The binder in this story covers a largely helical face of a Bradyrhizobium protein, a regulator of competence-specific genes. The surface is rich in acidic side chains, with a few arginines, a tryptophan and some small hydrophobic residues among them. Every structure and every change in binding described here comes from computation, and none has been measured.

The target sequence is: MNREFLIDLFADFGPVAIRKMFSGYGISADGVNFALALRAGLFFRADEVTIPDFEAEGSKPFQYATRAKTVVVNSYWELPARLFDDSEELSQWARAALAAAQRAKVKKRPKLKKAAKKVAKKPPANKRTIKKAVRRVGKGA

The starting nanobody is: QVQLQESGGGLVQAGGSLRLSCAVSGITFSKAILYWYRQAPGKQRELVAIIFISGVTTYADSAKGRFTISRDNTKNTVYLQMDNLKPEDTAVYYCNARYQGNRYWGQGTQVTVSS

Folding the sequences together gives this model.
Amino acid sequence: MNREFLIDLFADFGPVAIRKMFSGYGISADGVNFALALRAGLFFRADEVTIPDFEAEGSKPFQYATRAKTVVVNSYWELPARLFDDSEELSQWARAALAAAQRAKVKKRPKLKKAAKKVAKKPPANKRTIKKAVRRVGKGA
Amino acid sequence: QVQLQESGGGLVQAGGSLRLSCAVSGITFSKAILYWYRQAPGKQRELVAIIFISGVTTYADSAKGRFTISRDNTKNTVYLQMDNLKPEDTAVYYCNARYQGNRYWGQGTQVTVSS
């Protein structure tokens, strides 16, 4: 997929900004990234609200293999192939993806009231209790 | 045996309101994407609104702000509330469901908006 194809694909949705990335293109509207055009396909931003719609179409999240394992990127799901020929419906899936991306931005922002109070402090971001749960059953017994 | 049955169409004055209903049987309604389409005389059928399985709603530009799609999974019914109707909204309105890779159409209901 090249830049010109992507502009045409989203014509009914409206203007998009297309940014070249290492492995493809990032696609945004109103300054919000909502889709990725990769060699593996076209992927729309998704979250717990919209993932059921992708699952019902038999779509999968973006994933790639490393030497050790397969990595799944659950925030991006493949656009159903049928929509490449249905620009009206594709536009509506794009609006839903944009909304999912906007919800994700809201979750990352602290509340304005709390942020104002904490301006002088660093958040205690690295409080970890991950030291694996206590292994009281290490070896069978 | 999949059936979609629209109702609620009719004649209305410009500026008025109508509520369309579509009763669906023969599928698991909560696992279907529901759509409203319309077709005016001499024009191609166009998408009006979608309500996804998740409950997310989206609208064509011509419907945004005036029409509201909703669903009641306990009654297996999808609705289209149409407010501030204009003569250009005159069309046959079709309910549509996508379920398990298949698409099912109703027979349509006529909406006529007089000036």

Residues are numbered sequentially along each chain, without an antibody numbering scheme. Each variant is built on the current lead, the best design so far, and compared with it. Swaps always refer to the binder.

## Positions 33 and 103

Would p.Ile33Glu/p.Arg103Tyr help or hurt the interaction with the target? Hurt, and badly, the prediction says.

In the starting design, Ile33 in CDR1 only grazes the target's Glu57 and Trp93, while Arg103 in CDR3 forms a salt bridge with its Glu89. The variant finds no reliable pose. Adding an acid and removing a base plausibly both suit this acidic surface poorly, though their effects cannot be separated.

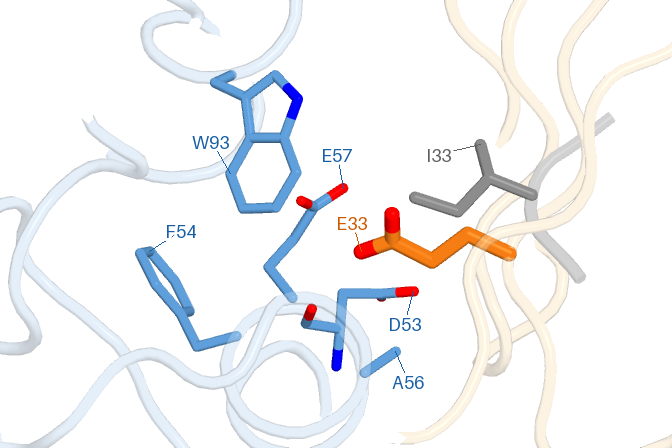
The p.Ile33Glu swap near target Asp53, Glu57 and Trp93, with the old side chain gray, the new one orange and target residues blue. Throughout, dashed lines are the polar contacts of just the one model drawn; the discussion ignores those that don't recur across predictions.

## Arginine at 52

Would the binder hold on more firmly with p.Phe52Arg? No, it is predicted to hold far less firmly.

Phe52 in CDR2 rests against the target's Asp53 and Trp93. Arginine touches both and adds a salt bridge to Asp53, but the pose shifts. Binder Ile33 gains contacts, while Leu47 and Ser54 lose backbone hydrogen bonds to target Glu88 and Asp53. A new charge pair apparently cannot make up for the phenyl ring's fit.

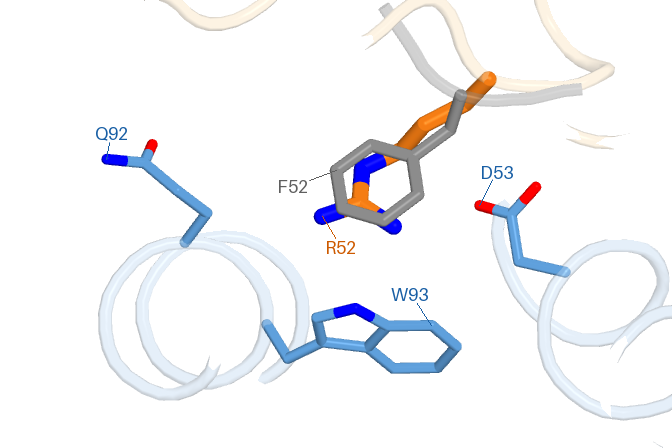
The p.Phe52Arg swap beside target Asp53, Gln92 and Trp93.

## Positions 33 and 52

What is the expected binding outcome of p.Ile33Val/p.Phe52Leu? Probably much weaker binding.

Both side chains stay hydrophobic but shrink, and no convincing pose emerges. Phe52 has the more substantial contacts, so losing its ring against target Trp93 is the likelier cause, although this pair does not prove it.

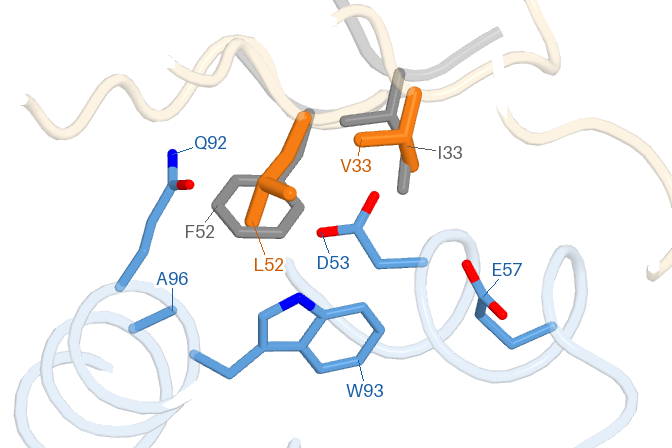
The p.Ile33Val/p.Phe52Leu swaps with target Asp53, Glu57 and Trp93.

## Positions 54 and 98

What happens when the binder carries p.Ser54Asn/p.Arg98Asp? Predicted binding deteriorates sharply.

Ser54 hydrogen bonds to the target's Asp53, and Arg98 forms a salt bridge with its Glu57. The variant cannot be placed with confidence. Aspartate at 98 could turn attraction into repulsion, but the asparagine may contribute too.

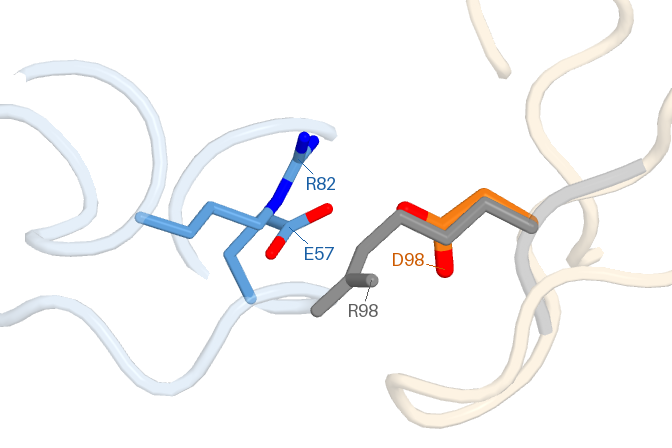
The p.Arg98Asp swap near target Glu57 and Arg82, with the variant overlaid on the earlier pose.

## Glutamine at 35

Does p.Tyr35Gln make the binder stick better? No, predicted binding stays roughly where it was.

Tyr35 lies against the target's Glu89 and hydrogen bonds to it, whereas glutamine only brushes Glu89 and Arg82. The pose shifts, costing binder Leu47 and Ile50 contacts but settling Ile33 against target Asp53, Ala56 and Trp93. The gains may offset the losses. The starting design remains the current lead.

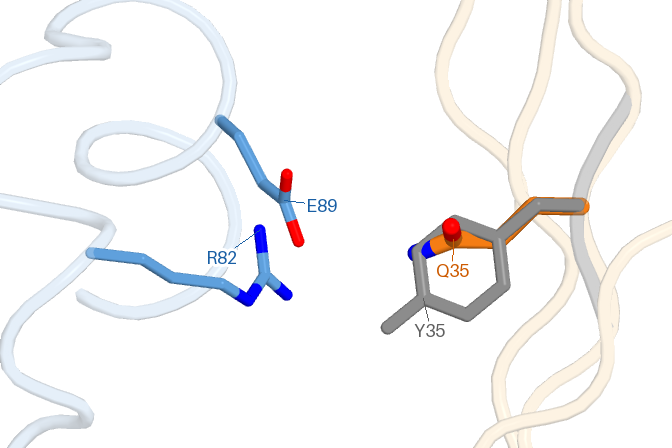
The p.Tyr35Gln swap near target Arg82 and Glu89, with the old binder overlaid on the new pose.

## Aspartate at 54

Would p.Ser54Asp help or hurt? It is predicted to hurt a great deal.

The swap replaces a hydrogen bond partner of the target's Asp53 with another carboxylate, and the model no longer settles on a pose. Repulsion between the two acids is the natural reading.

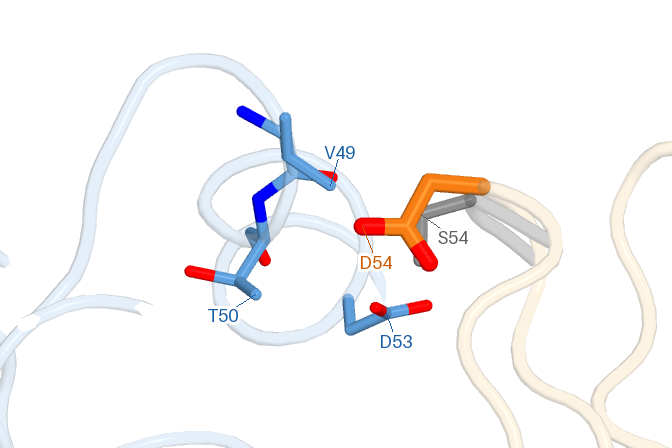
The p.Ser54Asp swap near target Val49, Thr50 and Asp53, with the variant overlaid on the earlier pose.

## Arginine at 101

Would p.Gly101Arg give a firmer hold on the target? Yes, a firmer one is predicted, and this variant becomes the current lead.

Neither glycine nor arginine makes a persistent target contact from this CDR3 position, so contacts do not explain the gain. Extra positive charge near an acidic surface might help, as might a less flexible loop.

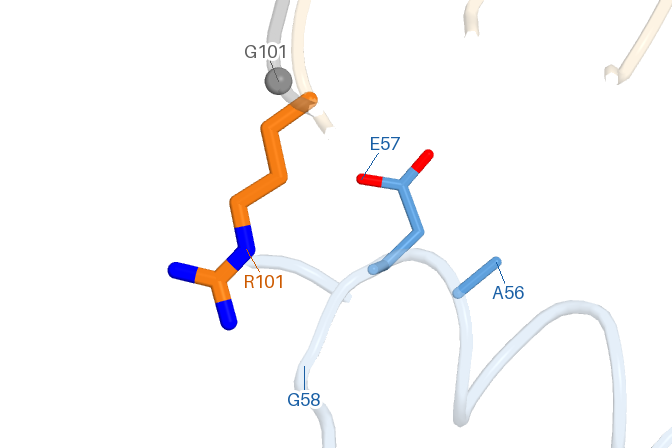
The p.Gly101Arg swap with target Ala56, Glu57 and Gly58.

## Positions 31 and 53

What should we expect from p.Lys31Thr/p.Ile53Leu? Probably improved binding, and both swaps are carried forward.

Position 31 has no lasting target contact before or after. Leu53 keeps isoleucine's backbone hydrogen bond to the target's Asp53 and adds packing against Pro52 and Asp53, perhaps because it branches farther from the backbone.

Elsewhere, binder Ser54 trades a hydrogen bond with target Asp53 for one with the backbone of Val49. Binder Ile33 now leans on target Trp93, and Arg101 on Glu57. Leucine is the more visible contributor, but neither swap is tested alone.

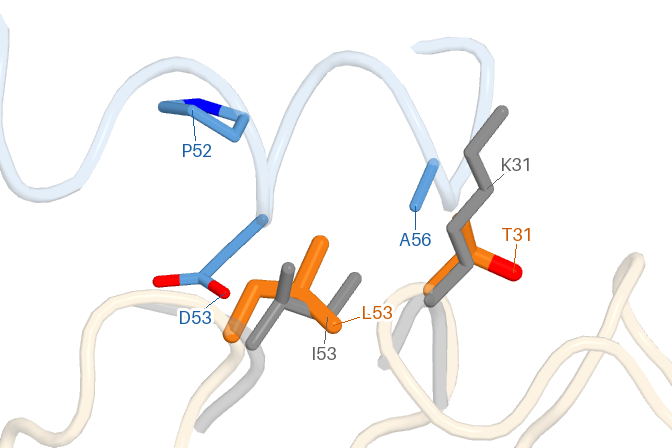
The p.Lys31Thr/p.Ile53Leu variant with target Pro52, Asp53 and Ala56.

## Lysine at 54

How does binding respond to p.Ser54Lys? It probably improves, making this the current lead.

Serine's hydrogen bond to the target's Val49 goes, and lysine lies across both Val49 and Pro52. Binder Val56 also gains contact with target Val49, and Thr58 with Ala96. No salt bridge appears, so the benefit may come from lysine's long hydrocarbon stem, with a charge that suits the neighborhood better than aspartate's.

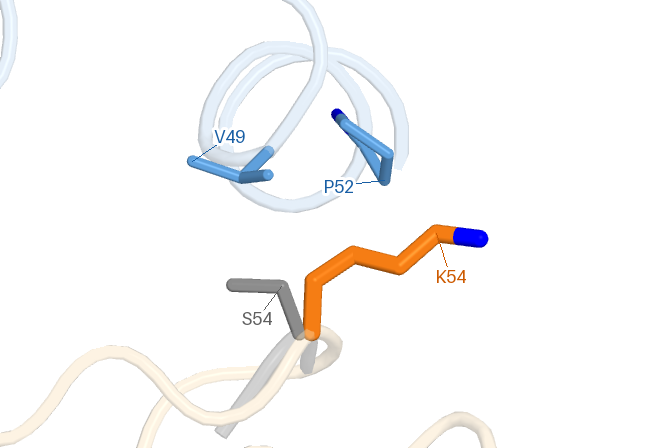
The p.Ser54Lys swap beside target Val49 and Pro52.

## Positions 53 and 98

Does p.Leu53Tyr/p.Arg98Thr make the binder stick better? No, it makes predicted binding much worse.

Tyrosine keeps the backbone hydrogen bond and the contact with target Pro52, but no longer packs against Asp53. Threonine touches target Glu57 without arginine's salt bridge. Binder Asp61 also loses its salt bridge to target Arg95, and Val56 and Thr58 lose their recent gains. New contacts, including a hydrogen bond from binder Tyr35 to target Arg82, do not seem to compensate. Either swap could be responsible.

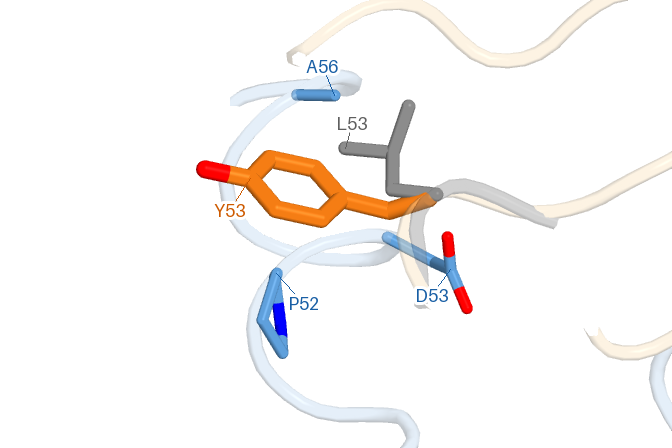
The p.Leu53Tyr swap with target Pro52, Asp53 and Ala56.

## Isoleucine at 101

Would p.Arg101Ile help or hurt? Hurt, by a wide predicted margin.

In the current lead, Arg101 lies against the target's Glu57. With isoleucine, there is no dependable pose. Since even glycine allows one, lost charge may not be the whole story: a branched, oily side chain may also sit poorly in this loop beside an acid.

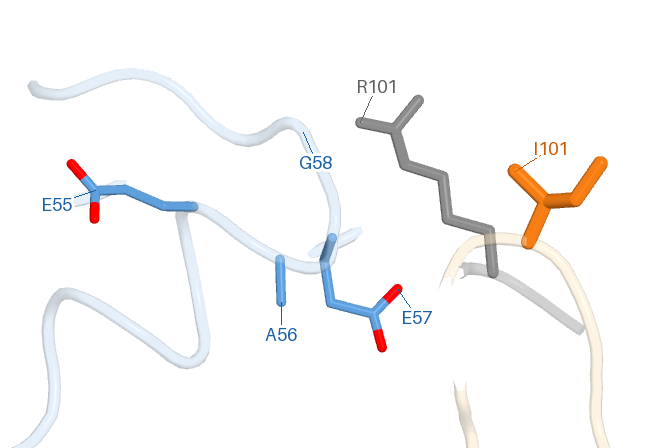
The p.Arg101Ile swap near target Ala56, Glu57 and Gly58, with the variant overlaid on the earlier pose.

## Serine at 59

Would the binder grip more firmly with p.Tyr59Ser? No, about as firmly as before in the model, so the current lead keeps tyrosine.

Both residues hydrogen bond to the target's Gln92 through their backbone, which probably explains why the ring is dispensable.

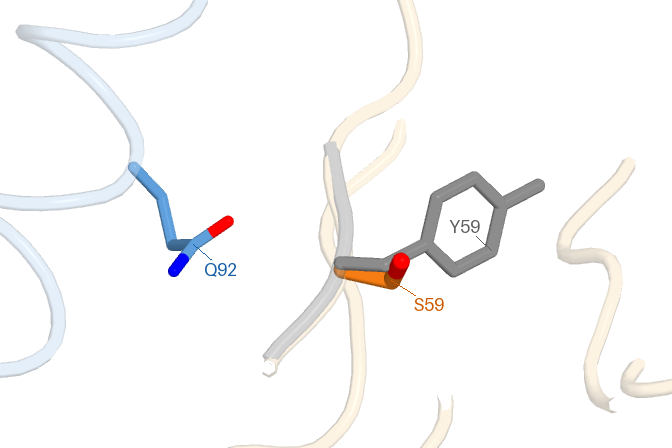
The p.Tyr59Ser swap beside target Gln92.

## Positions 98 and 103

What is the expected outcome of p.Arg98Glu/p.Arg103Glu? Probably greatly diminished binding.

Both binder arginines sit near the target's Arg82, so reversing their charges could relieve some repulsion. But they also form salt bridges with target Glu57 and Glu89, and the variant yields no trustworthy pose. Those acids appear to matter more than Arg82.

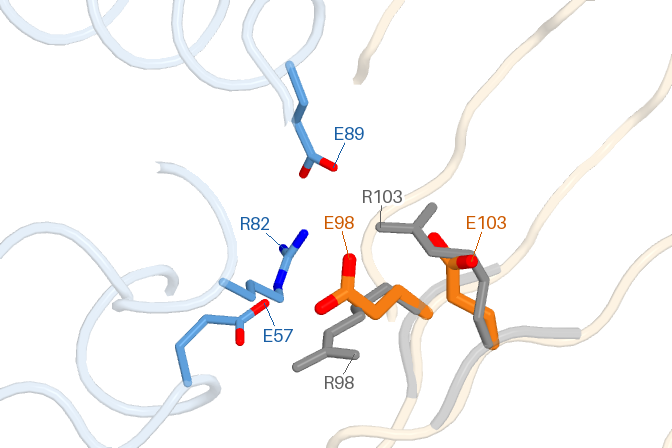
The p.Arg98Glu/p.Arg103Glu swaps near target Glu57, Arg82 and Glu89, with the variant overlaid on the earlier pose.

## Lysine at 35

What happens to binding with p.Tyr35Lys? It probably stays level, and the swap is not kept.

Lysine replaces tyrosine's hydrogen bond to the target's Glu89 with a salt bridge. However, it sits near target Arg82, and binder Arg103 loses its own bridge to Glu89. The acid seems simply to change partners.

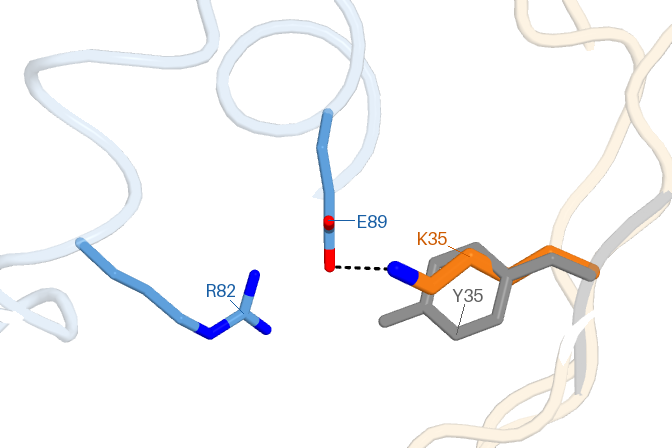
The p.Tyr35Lys swap near target Arg82 and Glu89.

## Tryptophan at 52

Does p.Phe52Trp make the binder stick better? No, predicted binding is far worse.

Phe52 now nestles against the target's Asp53, Trp93 and Ala96, and with tryptophan the placement becomes uncertain. The larger ring may not fit. Together with the arginine and leucine variants, this suggests a site that is particular about shape.

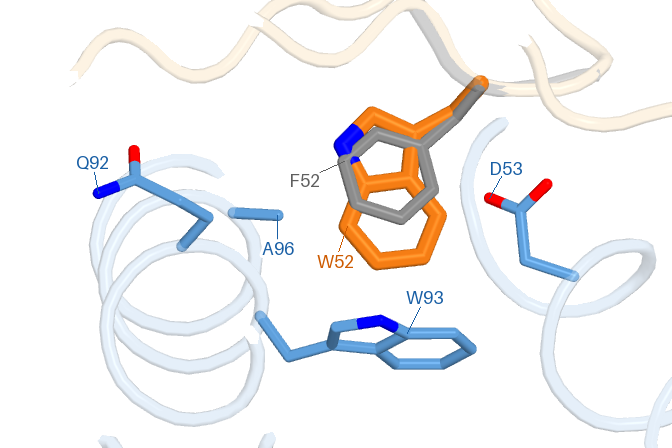
The p.Phe52Trp swap near target Asp53, Trp93 and Ala96, with the variant overlaid on the earlier pose.

## Positions 53 and 56

Would p.Leu53Arg/p.Val56Leu help or hurt? Hurt severely, according to the prediction.

Leu53 sits against the target's Pro52 and Asp53, and Val56 against its Val49. The variant has no credible pose. Two longer side chains may crowd this patch, though neither can be singled out.

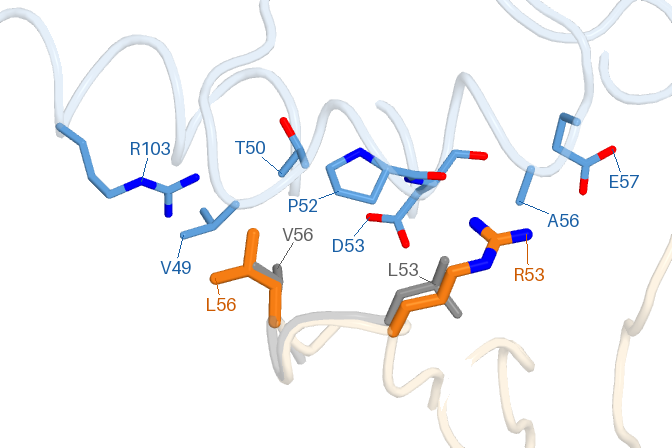
The p.Leu53Arg/p.Val56Leu swaps near target Val49, Pro52 and Asp53, with the variant overlaid on the earlier pose.

## What this target wants

The best design carries p.Lys31Thr/p.Ile53Leu/p.Ser54Lys/p.Gly101Arg. It has a confidently modelled interface and is predicted to bind far better than the start.

Its sequence is: QVQLQESGGGLVQAGGSLRLSCAVSGITFSTAILYWYRQAPGKQRELVAIIFLKGVTTYADSAKGRFTISRDNTKNTVYLQMDNLKPEDTAVYYCNARYQRNRYWGQGTQVTVSS

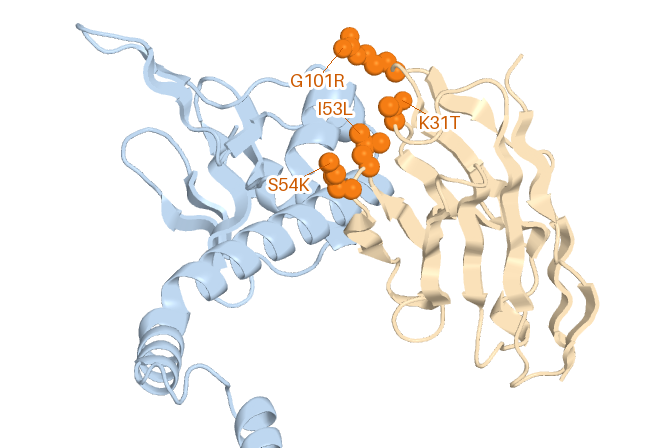
The whole final complex, with the target pale blue, the binder pale orange and side chains that differ from the start as orange spheres.

The predictions favor a closely fitted CDR2: phenylalanine at 52 against target Trp93, with leucine at 53, lysine at 54 and valine at 56 covering target Val49, Pro52 and Asp53. In CDR3, they favor arginines at 98, 101 and 103, facing target Glu57 and Glu89.

Binder Leu47, Thr58 and Asp61 add contacts with target Glu88, Gln92 and Arg95, respectively, but are never varied. Position 35 tolerates glutamine or lysine, and position 59 tolerates serine.

The predictions argue against replacing Phe52, putting an acid at 54, or stripping positive charge from CDR3. They also give no reward for a salt bridge that disturbs the pose or merely displaces an existing one.